# Reading a minibinder's interface with V-type ATP synthase subunit D

The starting design was an 87-residue minibinder that laid two helices and a short strand against subunit D of a Eubacteriales V-type ATP synthase. All structures and binding effects here were computed from modelled interfaces, not measured.

Target sequence: MAILSVSPTRMELSRLKTELQLARRGYKLLKDKQDELLRQFIGSIRTARRLRETCDRRYRELDARTLVASARFTTAEIQADWLSARNRLDLLMKPGNYMGVSAPEWSLASPNWRDKEYLSLSPELARTRLEMLNLLPDFLRLAQTEKRCVILSAELEKTRRRVNALEYLTIPQLEETIRFIKSRLDDAERDRVTRLLKLQDFESAAATEAAGTNDSLSPAAGTQEPSG

Starting binder: EKKINLDPLLEFIFLALFAAARVRRAISENDEDVGSSEEEFDRVLDDAEDDFGISFKELKEEYYKGNHPDIIKIIIDFIEKPYKNKN

The predicted pose of the binder on its target:
């Protein structure tokens, strides 16, 4: 059952042809969007994988350094050391746009930790803190890229469903309905012509019957002298 | 444009790194210290959950299973889930 329930009129046929043209244009636009989203998604995945490898390696190095230092300090001392460094790190979030999909950009507003390594309890804590802070831009870039992948994946899936609906449901349904209506209109035209031919035959037979009755009274043939 | 202060998150990550390392060390070297080290790690996580309104149960489970915690997920959650009870 691929045919829409519509009246077989010339006006409705014209409307459906317009809808089919719009659906085909929409299909091309969505297909182009799908192809670009896929390209952007694959690029983002590759970037995220590369960043993930770097971040994982550097995090393991940081973890190993932390393990060595961990026996020497209490949590309170570590917290006091962190506070004495007086870091001030703000994340800026800017609106971004990938093919109509909102994807915010993240960046550090004031990354000045490199200039403010004072009052540390030990060089080991200072070095660990510095390494963590130096890793932060890479962590943020990876986080943004992974978030972007999720957003693109959702939009790609949404777009894919719309493309599939047009390609396998809407456009074929319109095409089949148009063919059905064309066939019904052609049948109606043939029936109309047949009925007109029968009417002509009936009128000719009636005219022949009337002419056979009154033909001798026509002006060209009906000029008669009384017989008297 | 929006600004988000990262200092509380970074302080938490720094403290959690050391608290987690102390648990691993206690397990490998001295069973008597494991309980006290686990309590300290739990306190660091609980304080952060109170401050941020974010659950760190999955991070704790990953760490105890011997996996490296997914720091990137923590960053995303912090950025997307603002604090409860800001008043």

The binder's strand paired with the target backbone at L91 and M93. Helix 1 set F14 and F18 against a largely nonpolar surface around target I78, W82 and M132, while helix 4 covered target W106, F139 and A143. Each mutant was compared with the reference, the best design up to that point.

## The strand and the main helices

E1M+K2H+I72P+P82T ranked better and became the reference. Near the start of helix 4, where proline is usually tolerated, P72 kept isoleucine's contacts with target F139, L142 and A143. Binder M1, I75 and I76 gained packing on target L92, L140 and W106, respectively. Binder H2 preserved the strand pairing, and T82 made no lasting contact. The extra packing may have helped, but no edit was isolated.

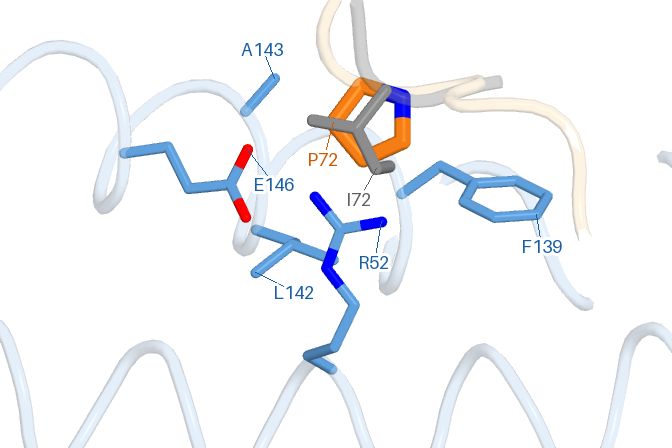
I72P is shown near target F139, L142 and A143, with the old side chain gray, the new one orange and target residues blue. Each close-up shows one of several predicted models, with close polar atoms joined by dashes; the text counts only contacts that most of the models share.

I4T+E11K+L17R+H68Y ranked worse. On the strand, T4 lost target M93. In helix 1, R17 traded packing on target Y59, L62 and T66 for a salt bridge to D63, and K11 approached the similarly charged target R129. Binder Y68 lost the hydrogen bond to target D56. Lost packing and repulsion plausibly outweighed the new bridge.

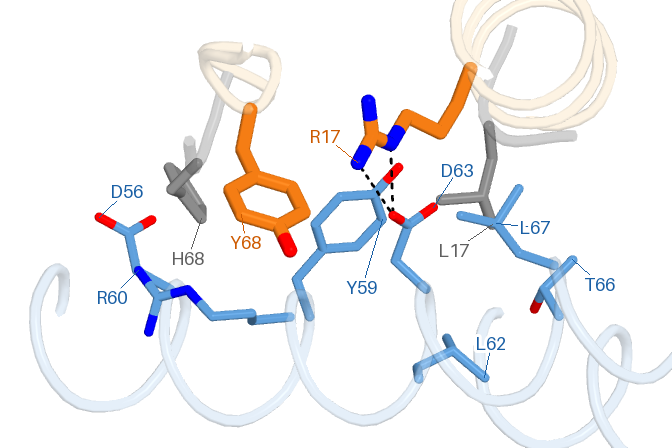
H68Y and L17R appear beside target D56, Y59 and D63.

I4N+F14E+R22N ranked far worse, and the binder could not be placed reliably. In the reference, binder I4 covered target M93, F14 lay among target I78, W82 and M132, and R22 bonded to target F73 and T75. Burying a carboxylate at position 14 may have been costly.

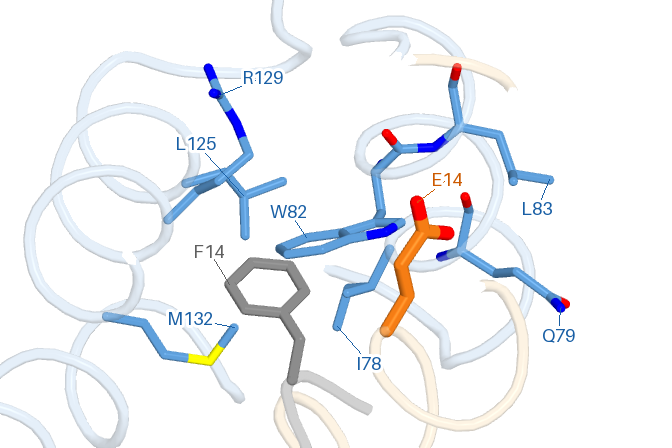
F14E is overlaid on the reference pose, near target I78, W82 and M132.

L17F+F18Y+E80D left the ranking essentially unchanged. The larger F17 reached target M132, the hydroxyl of Y18 bonded to target T128, and D80 retained the salt bridge to target K147. Helix 1 apparently had room for both rings, but the reference stayed.

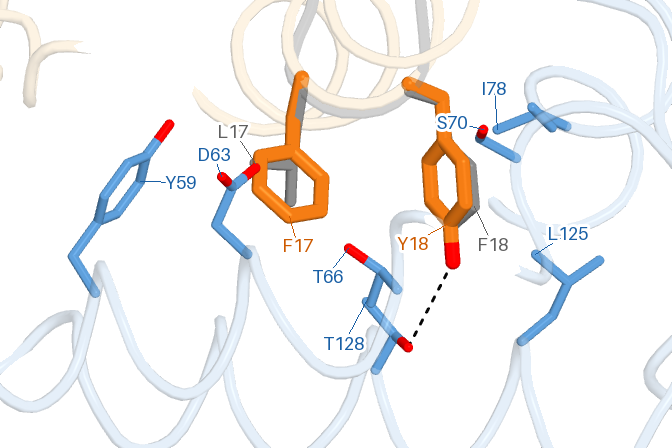
F18Y and L17F are drawn with target Y59, T66 and T128.

For R25S+P69E+I75P+I79P, the predicted effect was strongly negative, and no dependable pose emerged. Binder I75 had covered target F139 and L140, and I79 had met target L91, M93 and W106. Proline lacks the backbone NH needed within a helix, so these edits probably distorted helix 4.

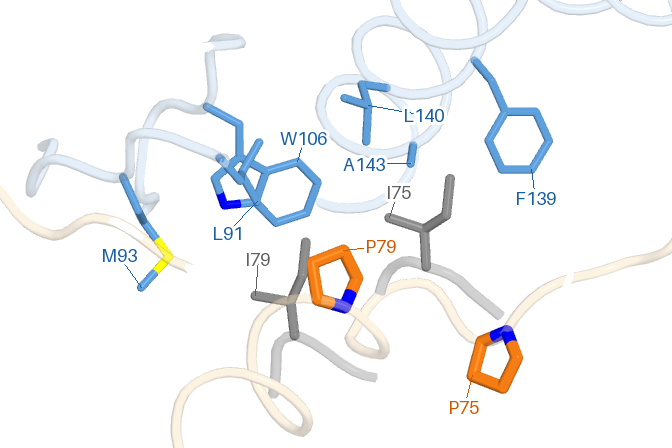
I79P and I75P are shown with target M93, W106 and F139.

## The polar contacts along helix 1

K3Q+R22K+I71E was predicted to bind more weakly. Binder K22 bonded to the backbone of target S70 and F73 but lacked arginine's bond to T75. Binder Q3 gained a bond to target D90, while E71 put a charge against target Y59 and F139, possibly a poor match for those rings.

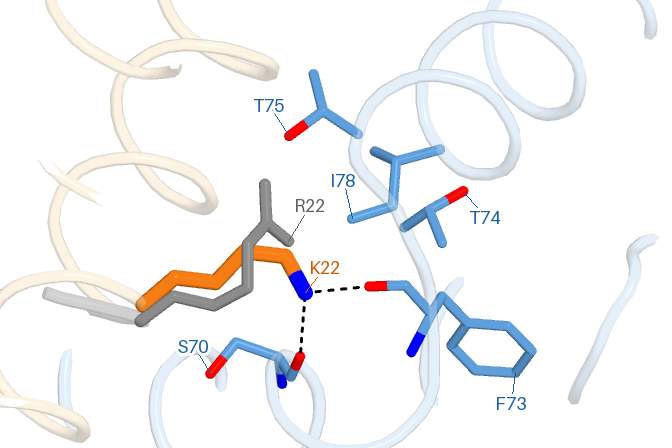
R22K appears with target S70, F73 and T75.

D7L+R22W+I71L also ranked worse. Binder L7 touched target W82 but could not replace aspartate's bond to the L89 backbone. Binder W22 spread over target T74, T75 and I78 without bonding to F73 or T75, and L71 added target Y59. Broader packing brought no net benefit.

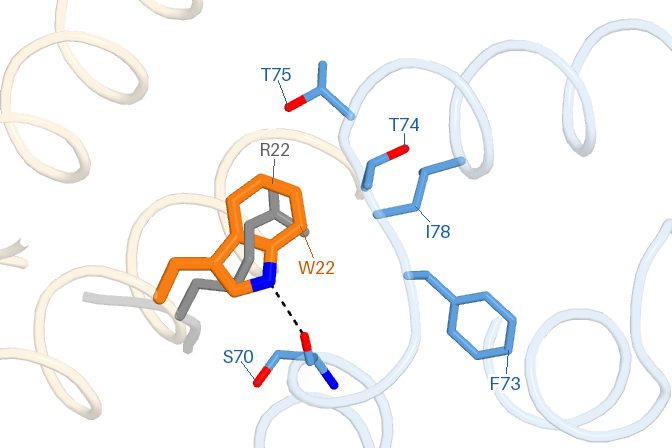
R22W is shown among target S70, T74, T75 and I78.

The predicted effect of K3Y+D7P+L15K+E80D was negative. Binder P7 lost the bond to target L89, and K15 gave up leucine's packing on target I78. Those losses seemed likelier causes than Y3, which added target A109, or D80, which kept its salt bridge.

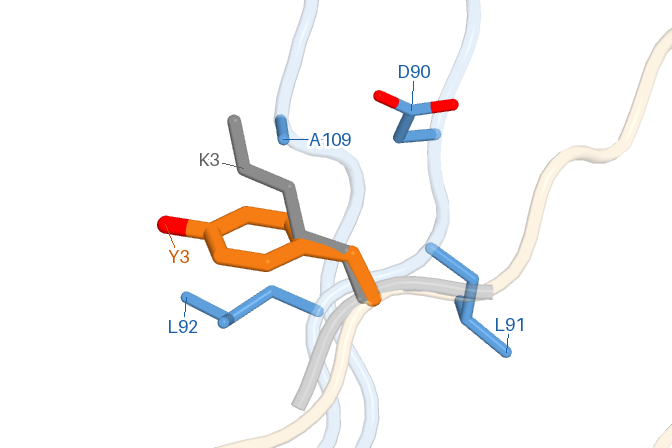
K3Y is drawn beside target L92 and A109.

## The surface around target W82 and its flanks

K3A+F14R+R24T+Y63F ranked level with the reference. Binder R14 kept much of phenylalanine's packing and formed a salt bridge with target D81, perhaps offsetting its closeness to target R129. Binder T24 swapped the bridge to target D63 for packing on L67, while binder A3 and F63 made little or no contact.

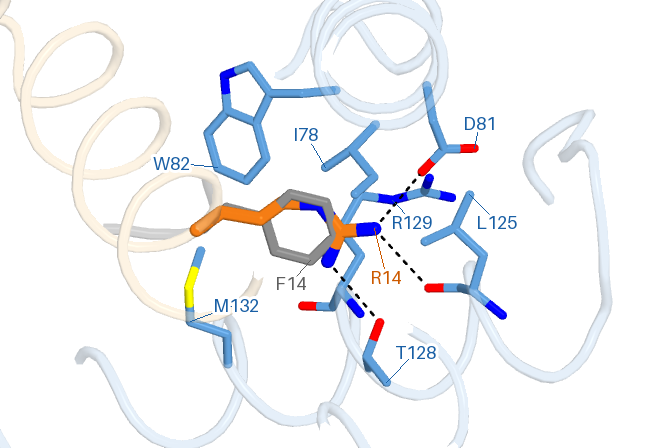
F14R appears among target D81, W82 and R129.

K3Y+I13M+F18S+R25F likewise made no appreciable difference. Binder S18 retained only target I78 from the ring's broad footprint, M13 stayed on target M132, and F25 packed against target L67 instead of bonding to it. The contacts did not explain why losing so much packing was tolerated.

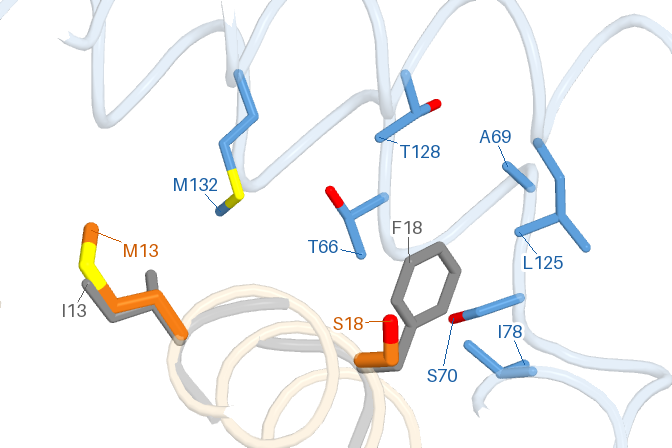
F18S and I13M are shown with target I78, L125 and M132.

E11L+E40P+D70R was predicted to bind far more weakly and gave no trustworthy pose. The edits removed acidic side chains that had engaged target Q79, T75 and R52, respectively. Reversing the charge opposite R52, or putting proline in binder helix 2, could have been responsible.

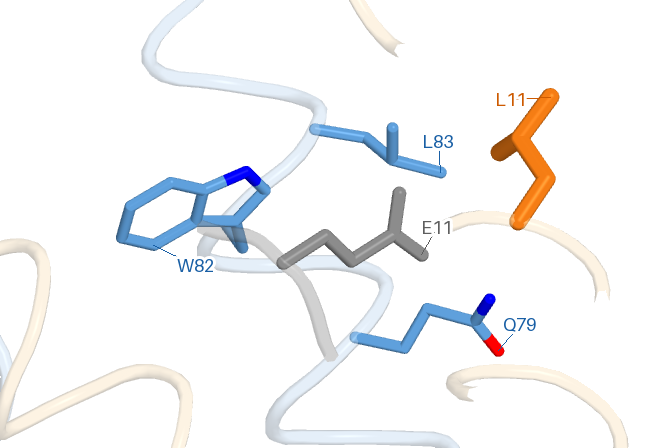
E11L is superimposed on the reference pose beside target Q79, W82 and L83.

L10A+E11M+D31S was predicted to bind more tightly and became the new reference. Binder A10 kept target W82 but released L89 and L136. Binder M11 replaced a hydrogen bond to target Q79 with packing across Q79, W82 and L83, and D7 gained packing on target L89. Binder S31 had no stable target partner. Flexible, nonpolar methionine plausibly suited this patch, though the gain belonged to the whole set.

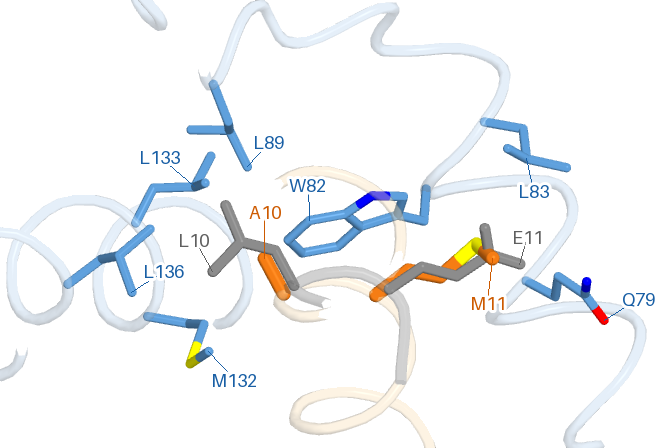
L10A and E11M are drawn with target Q79, W82, L83 and L89.

A10E+F14L+L17G+P72Y ranked far worse. Binder L14 held only target W82, G17 merely grazed target Y59 and D63, and Y72 lost target F139 and A143. A salt bridge from binder E10 to target R129 apparently could not compensate, and glycine may also have loosened helix 1.

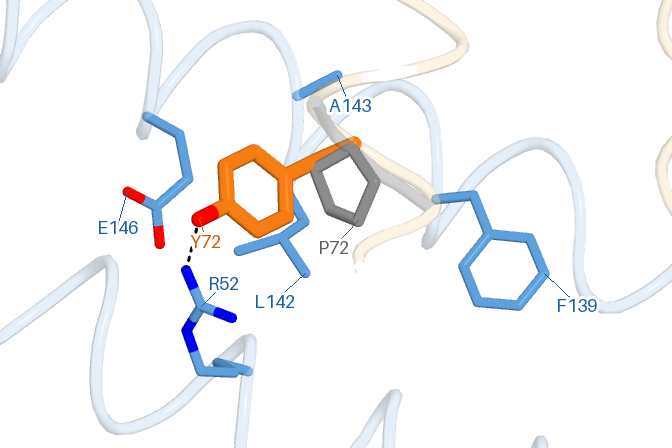
P72Y appears near target R52, F139 and L142.

L6F+H68Y+I79E had a strongly negative predicted effect, leaving the binder's placement uncertain. Binder L6 had fitted against target L89, L91 and L140, where a rigid ring might crowd. Binder E79 would have brought charge to the nonpolar patch at target M93 and W106.

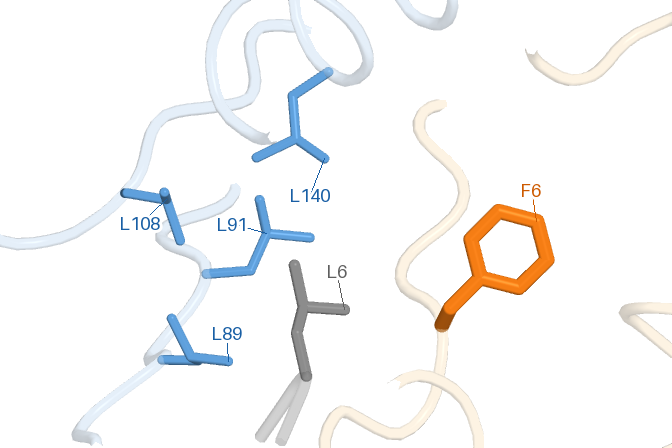
L6F is laid onto the reference pose near target L89, L91 and L140.

With I13F+F14H+R22S, the ranking held about steady. Binder F13 added target L136, and H14 preserved much of the ring packing while hydrogen-bonding to target W82. Binder S22 lost arginine's hydrogen bonds, so these were dispensable in this combination.

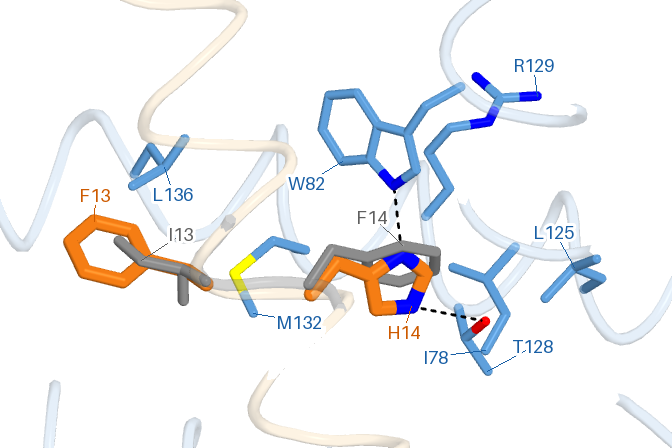
F14H and I13F are shown with target W82, M132 and L136.

F14Q+L17M+H68Y+P72L ranked worse. Binder Q14 bonded to target W82 and T128 but lost I78, L125 and R129. Binder M17 lost target T66 and Y68 lost target D56, whereas L72 kept proline's partners. The new hydrogen bonds seemingly did not repay these losses.

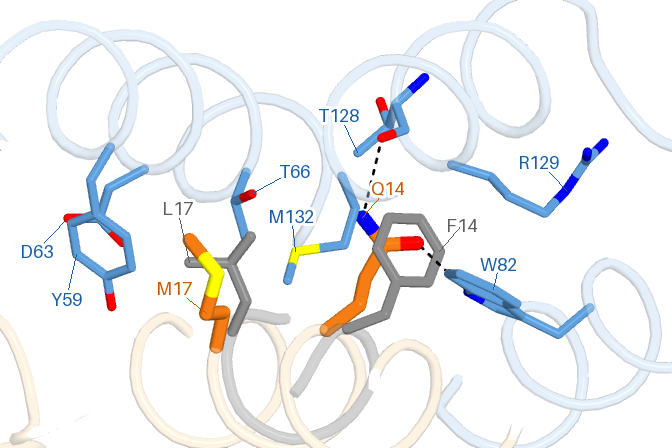
F14Q and L17M appear beside target T66, W82 and T128.

Weaker binding was also predicted for A10K+M11F+F14Q+E80Q. Binder K10 reached target L89, L133 and L136, and F11 matched methionine's contacts. However, Q14 packed only on target W82 and M132, and neutral Q80 gave up the salt bridge to target K147, both plausible costs.

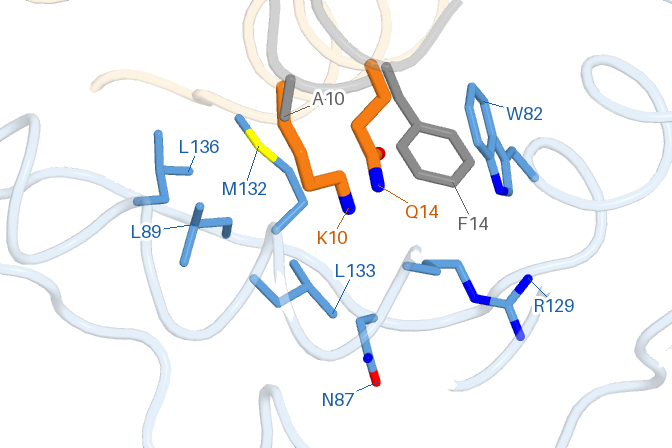
F14Q and A10K are drawn with target W82, L89 and M132.

L6Q+M11F+F18W+I75M ranked far worse, with no reliable complex to inspect. Binder Q6 would have put a polar amide among target leucines, and W18 may have been too bulky for the site between target T66, I78 and L125.

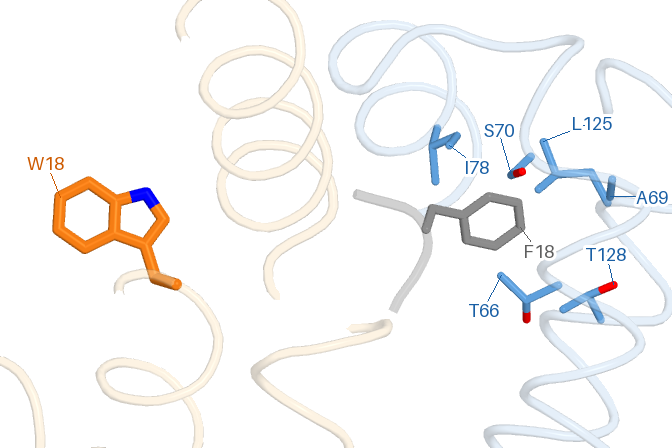
F18W is overlaid on the reference pose among target T66, I78 and L125.

## The interface as a whole

The best design carried E1M+K2H+L10A+E11M+D31S+I72P+P82T. It ranked better than the start, and its interface was predicted with confidence.

Final binder: MHKINLDPLAMFIFLALFAAARVRRAISENSEDVGSSEEEFDRVLDDAEDDFGISFKELKEEYYKGNHPDIPKIIIDFIEKTYKNKN

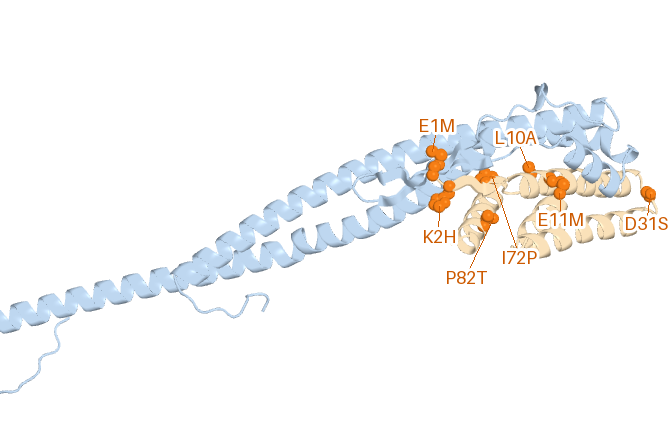
The final complex shows the target in pale blue, the binder in pale orange and side chains changed from the start as orange spheres.

The predictions favored a paired strand at binder positions 2 to 4 and two intact, largely nonpolar helical faces. Because edits always came in groups, the preferences at single positions remained inferences.

On helix 1, the favored pattern was leucine at 6 and 15, alanine at 10 together with methionine at 11, and leucine or phenylalanine at 17. Position 14 suited a side chain spanning target I78, W82 and R129: phenylalanine, histidine and arginine did so, whereas leucine and glutamine fell short. Position 18 accepted phenylalanine, tyrosine or even serine. On helix 4, the predictions favored proline at 72, isoleucines at 75 and 79, and an acid at 80 facing target K147. In the preceding loop, binder H68 and D70 supplied partners for target D56 and R52.

The changes to avoid, as far as the predictions went, were prolines deeper in helix 4, acids at binder 14, 71 or 79, polar replacements at 4 or 6, glycine or arginine at 17, tyrosine at 68, and possibly oversized rings at 6 or 18.